Tuning a minibinder against a tRNA-splicing endonuclease

The tRNA-splicing endonuclease of Thermococcus gammatolerans offers a binder an exposed strand near its C-terminus, flanked by hydrophobic patches and charged side chains. A 90-residue minibinder covers this surface, pairing its own strand with the target's and laying helices and loops on either side. Every structure and outcome here is a computer prediction based on a model's assessment of the interface, and nothing is measured.

Target sequence: MIVFYLSGDRVFSTDQNAINGLYNKRHFGKLVEGKLFLSLLEATYLVERGKIEVREGKRKLTVEELMNLGRERDELFDAKYLVYKDLRDRGYTVKSGLKFGSHFRVYRRGMDEHSQWLVWVLPENSRLSPNDITARVRVAHGVRKNMIMAIVDEDADVTYYKVEWVRF

Starting binder sequence: QNKNNPNGEGGIRIIYILDPNGDEDSDIVKKIRKDDAILQAPETQKKLDKLQKKYTKKFEKATLDEVVDVFWQAHKDVKKVKKEARKAAQ

Co-folded model of the target and the binder:
Amino acid sequence: MIVFYLSGDRVFSTDQNAINGLYNKRHFGKLVEGKLFLSLLEATYLVERGKIEVREGKRKLTVEELMNLGRERDELFDAKYLVYKDLRDRGYTVKSGLKFGSHFRVYRRGMDEHSQWLVWVLPENSRLSPNDITARVRVAHGVRKNMIMAIVDEDADVTYYKVEWVRF
Amino acid sequence: QNKNNPNGEGGIRIIYILDPNGDEDSDIVKKIRKDDAILQAPETQKKLDKLQKKYTKKFEKATLDEVVDVFWQAHKDVKKVKKEARKAAQ
């Protein structure tokens, strides 16, 4: 079992099997000076799927403890995790979409840049302004990516909508 | 004359996404494909197509102030169709 260590708001490992299997082959995390860093979303997913364990010192963290750490840092952590897990389970590569004003950047066909979705995660009936939607559609259009709204309902079901700029 | 677009050049289109890309024959991927197949049944797809047409027209007529409410109504209707399809398949 590959071991990662909690460090602030991320986890890391220097294990070469992790770098090869998770970073190079499955595109998890960021490799920085020989250390593979995972976000709390990535770490929670890989622990839940039995691929890694996470430790704080000598103590092994559970999925629920990792969820709690994520919740302390992000009010949307639960909804984001449900969407992250669904997309990864479907075989998509899922990266941060922060630089495009979205939650995730999703590759439908491996790492092909032209197949990317920008995914915005929302609990059902979230308070929104019209500009929240139109601004994100404009960003996605400007970078030639598809804008996706992922709506999480109270039953933890996820519904995906492609929101596009269409000339009539 | 698209009122949900401040510059008048387009509007919002809703597309339900069912595109599993899993490489492994795992129990998780099998369950996802089974659930997706229920929603891809022709009668369910007809209902979703009708909703797509209905809401395309509503978005064309919606003012900027109405766009969010129209989206949540569209989601409510899509959710109902999904729920009915799963119930009928049980």

Each design makes substitutions in the parent, the best binder so far, and is compared with it. Substitutions carry forward only when a design becomes the new parent.

The first design combines D23N and L64F, and ranks about level with the parent. Loop residue N23 reaches target R109, where aspartate had no steady partner. In the third helix, F64 keeps leucine's contact with target P130 and adds N131, but the binder loses contacts around target R90.

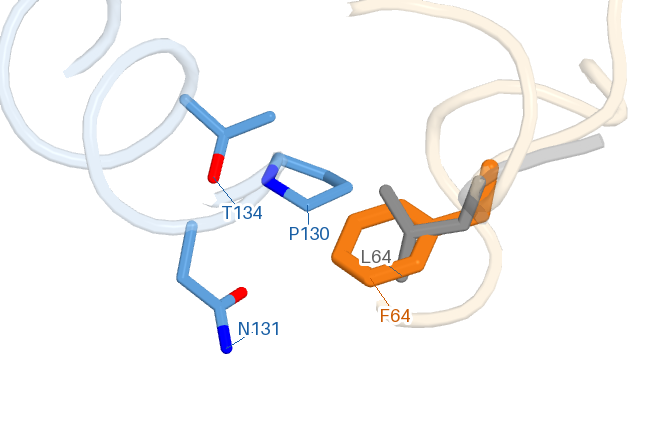
L64F beside target P130, N131 and T134, with the old side chain gray, the new one orange and target residues blue. Here and below, any dashes link polar atoms that lie close in one sampled model; the discussion ignores those that don't recur across predictions.

Pairing G22E with L64F leaves predicted affinity about the same. The phenylalanine again reaches target N131, while E22 gives up glycine's backbone hydrogen bond with target R90. In neither pairing does the larger residue at 64 bring an advantage.

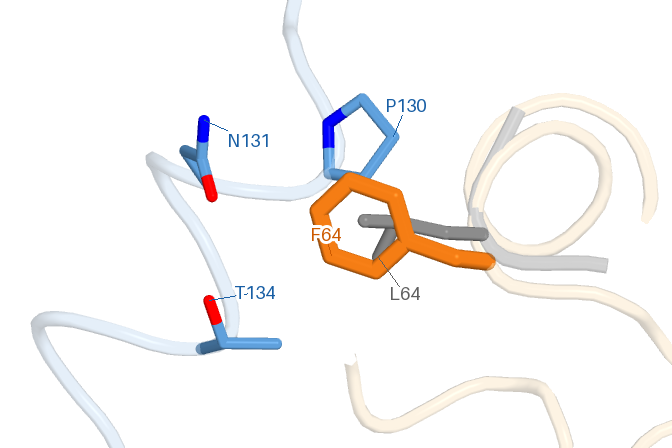
L64F with target P130, N131 and T134.

I17S with E60S produces no appreciable change in rank. S17 loses isoleucine's hydrophobic contacts with target W117, I148 and Y160, while S60 still meets target F168. Some strand pairing goes too, and new contacts from the binder's N-terminus may compensate.

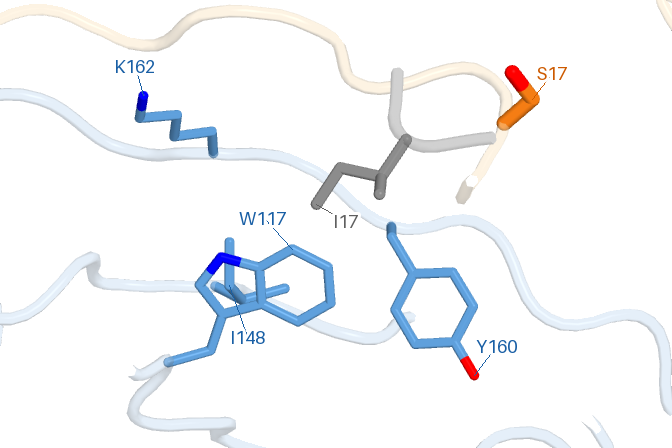
I17S near target W117, I148 and Y160.

Next come N4Y and N21E, which tie with the parent in the prediction. Y4 lies against target W165 and hydrogen-bonds through its backbone to R138. E21, however, only grazes target Y92 and R108, which asparagine engaged, so the effects may cancel.

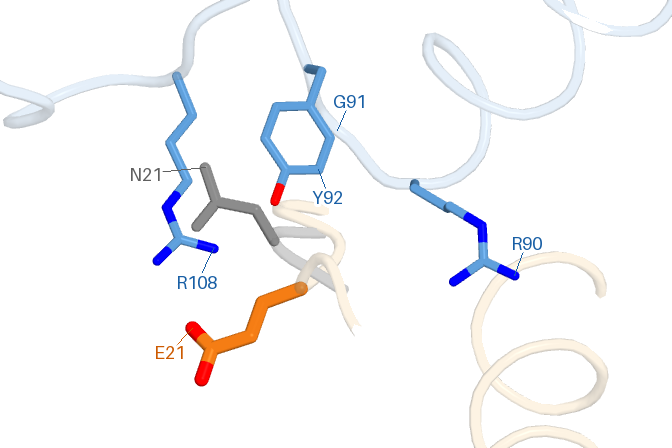
N21E beside target R90, G91, Y92 and R108.

With I15A and E60P, the ranking holds steady. Position 15 bonds to target K162 through its backbone, which alanine can do as well as isoleucine. Proline at 60 retains the contact with target F168.

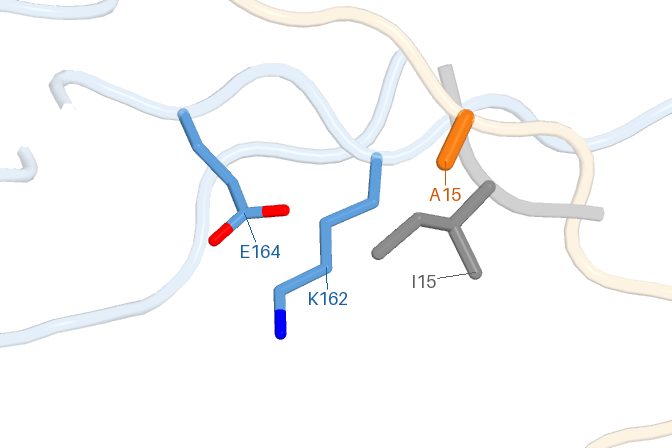
I15A next to target K162 and E164.

I17W plus N21L gives neither a predicted gain nor a loss. The binder shifts on the target, and the bulky W17 rests on target T159 instead of W117, I148 and Y160. L21 loses asparagine's hydrogen bond to the backbone of target R108. The contacts do not explain the unchanged rank.

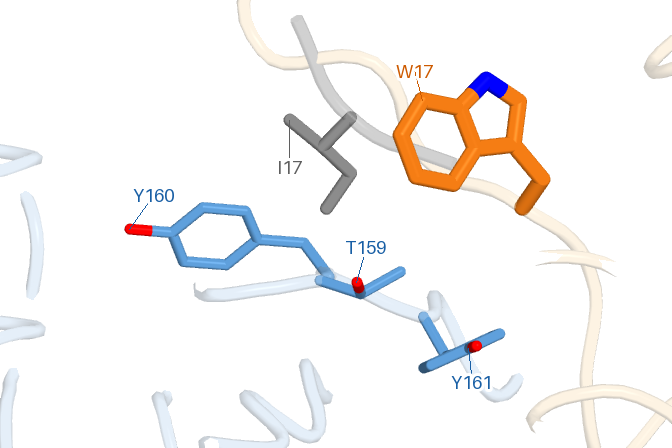
I17W near target T159, Y160 and Y161, with the old binder laid onto the new pose.

The design carrying R13N and E60K comes out slightly ahead in the prediction and becomes the parent. On the binder's strand, arginine's salt bridge with target E164 gives way to a backbone hydrogen bond with the same residue, and N13 also touches target F168. K60, in the second helix, meets F168 as glutamate did. Better strand pairing is a plausible cause, though neither substitution is tested alone.

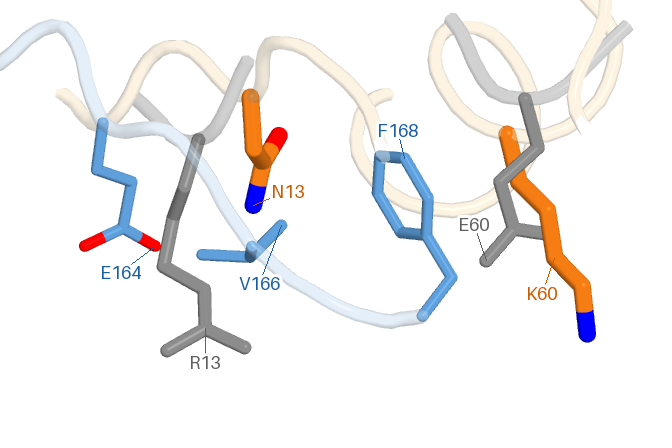
R13N and E60K with target E164, V166 and F168.

N5D and W72F together rank about the same as this parent. D5 lets go of target W165. Tryptophan at 72 spanned target E124, N125, S126, L128 and I151, whereas the smaller phenylalanine keeps only L128. New backbone bonds from binder G8 and E9 may offset these losses.

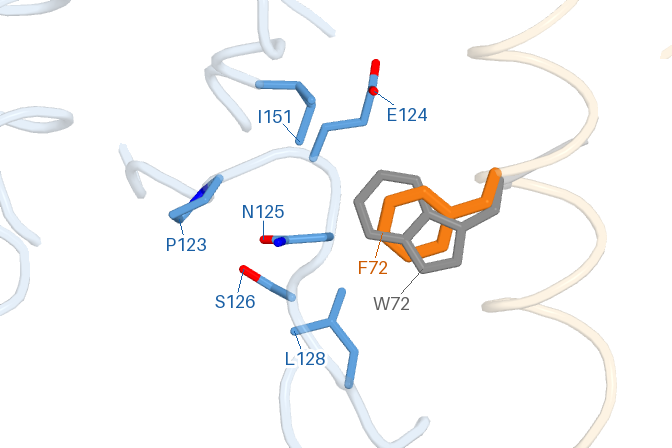
W72F among target E124, N125, S126, L128 and I151.

Predicted affinity hardly moves with N2S and Y16F. S2 touches target F168 just as asparagine did. Without its hydroxyl, the ring at strand position 16 stays against target Y161 but leaves T159.

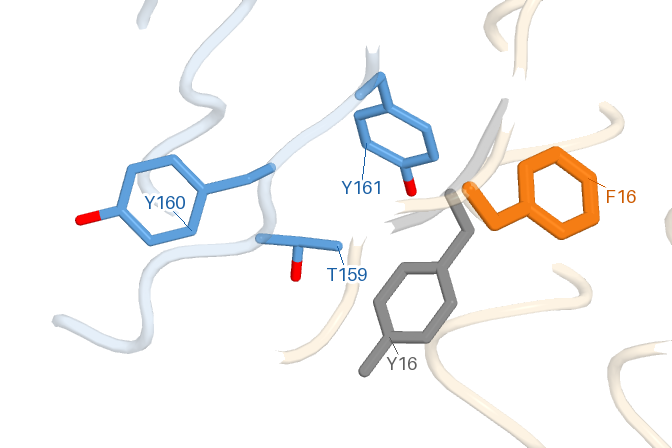
Y16F beside target T159, Y160 and Y161.

N5F with T56M is also a draw in the prediction. F5 adds target V137 to the existing contact with W165, and M56 replaces threonine against target F168. The extra hydrophobic contact comes alongside losses elsewhere, including binder N13's contact with F168.

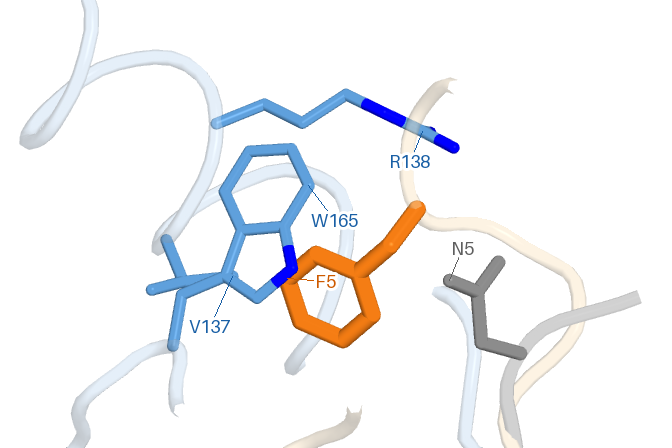
N5F near target V137, R138 and W165, with the old binder laid onto the new pose.

D19L and G22E bring a slight predicted gain, and both are carried forward. In the loop after the strand, L19 trades aspartate's hydrogen bond to target Y92 for packing against R90 and Y160, while staying on W117. E22 keeps its backbone bond with target R90 and forms a salt bridge with R108. Leucine plausibly suits these aromatic neighbors, with glutamate supplying a negative charge nearby. G22E made no steady contact when tried with L64F, so its role seems to depend on its surroundings.

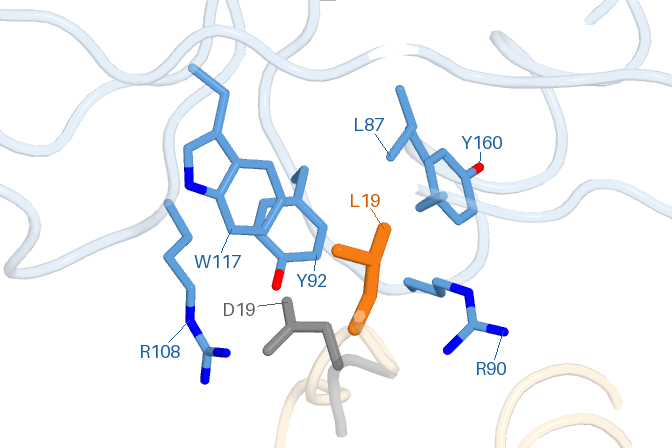
D19L among target R90, Y92, R108, W117 and Y160.

Combining N5W and F59L leaves the rank essentially where it is. W5 spreads beyond target W165 onto V137, R138 and H141, while L59 largely withdraws from target F168. Binder I12 also loses contacts, so the broader patch may be merely a trade.

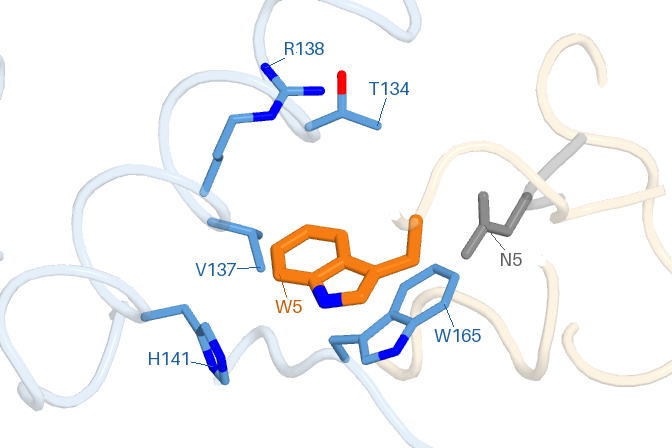
N5W near target V137, R138, H141 and W165, with the old binder laid onto the new pose.

With D23N and D36N, predicted affinity is plainly higher, and this design becomes the parent. Position 23, previously without a steady partner, now hydrogen-bonds to the backbones of target D89 and R90. In the first helix, N36 replaces a salt bridge to target R90 with a hydrogen bond. Removing negative charge may let the loop settle near the acidic target D89. Yet D23N gave no gain alongside L64F on the starting binder, so it cannot take the credit alone.

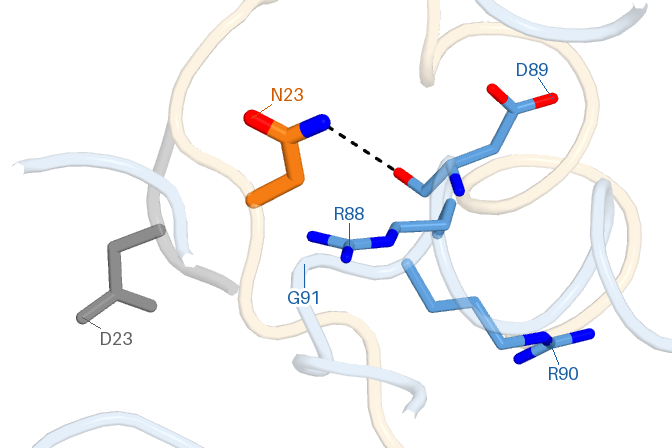
D23N beside target D89, R90 and G91, with the old binder laid onto the new pose.

I17L and F71L rank on a par with the new parent. L17 preserves the backbone bond with target Y160 and adds contact with K162. L71 keeps target M149 but loses the ring's reach to I151 and Y161, while neighboring binder residues W72 and H75 pick up contacts.

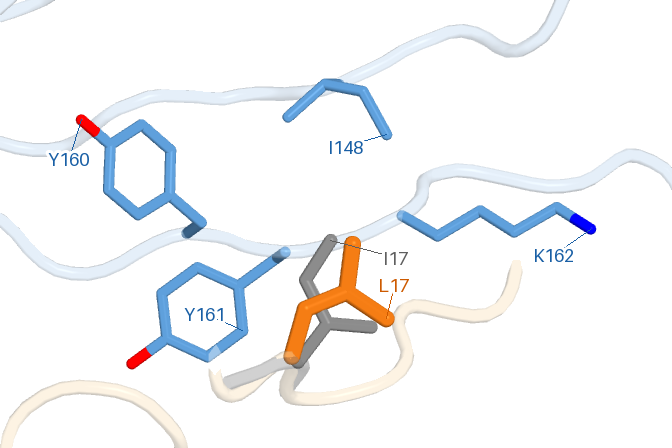
I17L with target I148, Y160, Y161 and K162.

W72S with H75S makes little difference to the prediction. The short serines give up tryptophan's broad patch around target S126 and histidine's hydrogen bonds to target E124 and Y161. The contacts offer no clear reason why so much can be removed from the third helix.

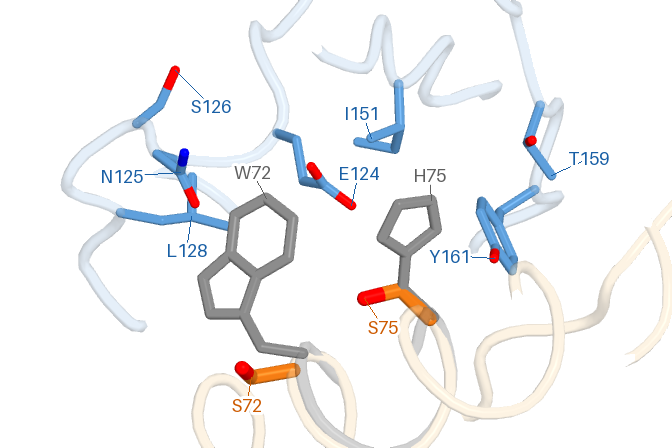
W72S and H75S facing target E124, S126, L128, I151 and Y161.

The design with G11M and F59M finishes about even with the parent. M11 retains glycine's backbone bond with target V166 and reaches F168. M59 has no steady contact, and binder N13, T56 and K60 all leave F168, suggesting that one way of covering the ring replaces another.

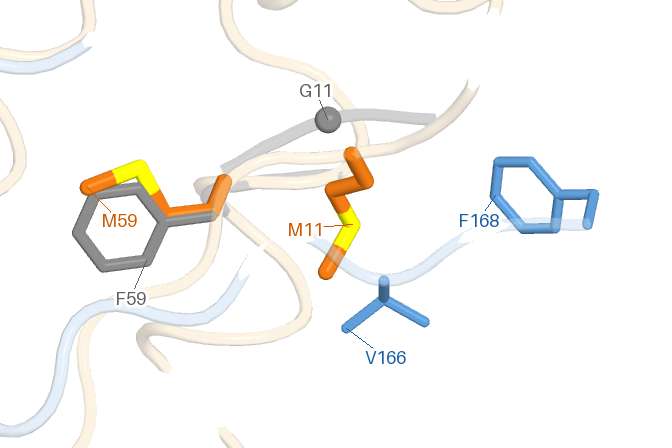
G11M and F59M near target V166 and F168.

For Y16F and E22L, predicted affinity is essentially unchanged. F16 keeps tyrosine's contacts with target T159 and Y161. L22 holds the backbone bond with target R90 and still lies against Y92 and R108, so this parent appears not to need a charge there.

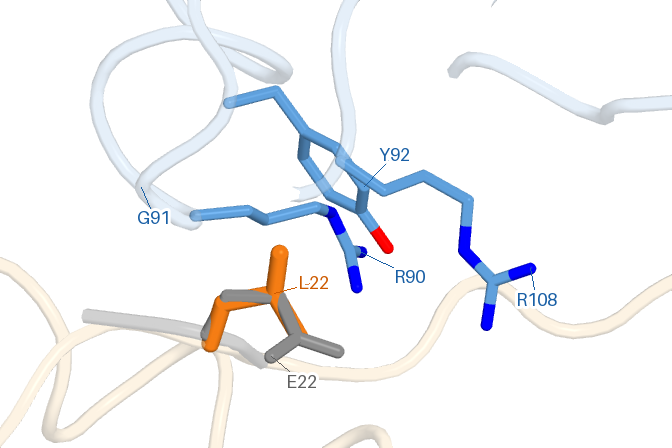
E22L beside target R90, G91, Y92 and R108.

G11A plus W72R ranks neither better nor worse. A11 adds a contact with target F168. R72 hydrogen-bonds to the backbones of target E124 and S126, exchanging tryptophan's broad packing for polar contacts.

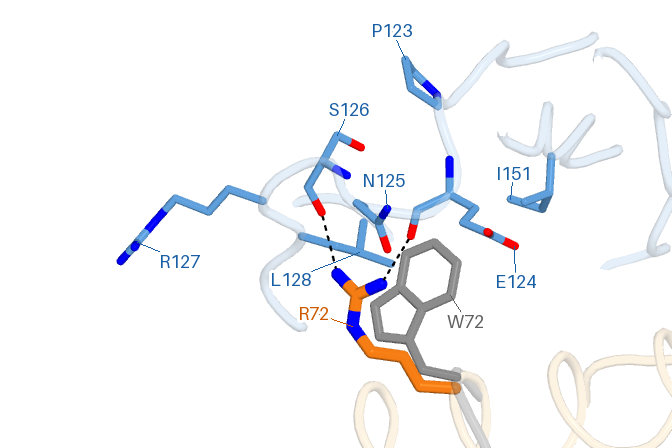
W72R among target E124, S126, L128 and I151.

G11A with I12V roughly matches the parent in the prediction. A11 again touches target F168 and keeps its backbone bond with V166. The smaller V12 contacts target V163 and W165, where isoleucine met T134 and V137.

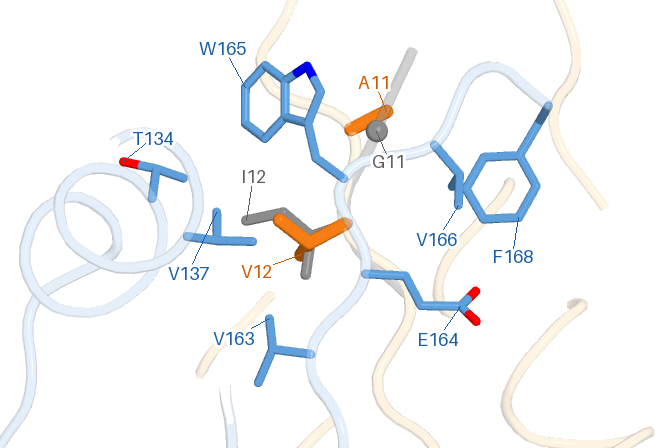
I12V and G11A with target T134, V137, V163, W165, V166 and F168.

The best design overall carries R13N, D19L, G22E, D23N, D36N and E60K. Its two slight steps and one clearer step add up to a far better predicted rank than the start, and its interface is modelled with confidence.

Final binder sequence: QNKNNPNGEGGINIIYILLPNENEDSDIVKKIRKDNAILQAPETQKKLDKLQKKYTKKFKKATLDEVVDVFWQAHKDVKKVKKEARKAAQ

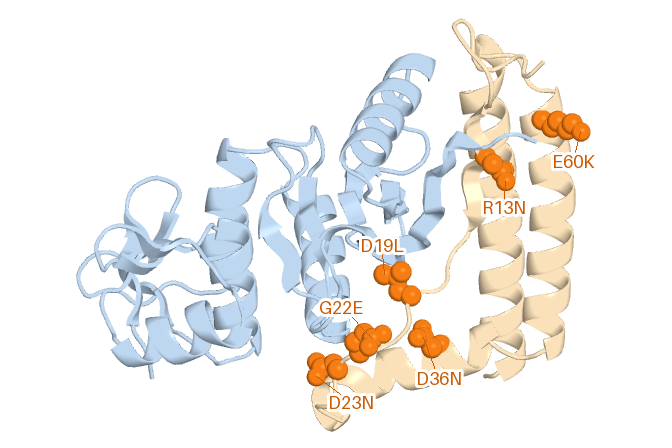
The final complex, with the target pale blue, the binder pale orange and side chains that differ from the start as orange spheres.

Against this target, the predictions favor a binder whose positions 11, 13, 15 and 17 pair through their backbones with target V166, E164, K162 and Y160. Side chains here are fairly flexible in identity, with asparagine at 13 in the favored combination. Around target D89 to Y92, the predictions favor a hydrophobic residue at 19 against W117 and Y160, glutamate or leucine at 22 with its backbone bonded to R90, and neutral hydrogen-bonding side chains at 23 and 36. These preferences all come from paired substitutions.

The third helix completes the modelled interface. Binder L64, V68, F71 and W72 cover the surface around target L128, P130 and I151, while binder K79, K82, K83 and R86 meet target E124, D153, D155 and D157. Smaller residues are tolerated at 71, 72 and 75. No design ranks clearly worse than its parent, so the cautions are mild: avoid restoring the set of aspartates at 19, 23 and 36, and do not count on extra bulk at 5, 11 or 64, which adds contacts without a predicted gain.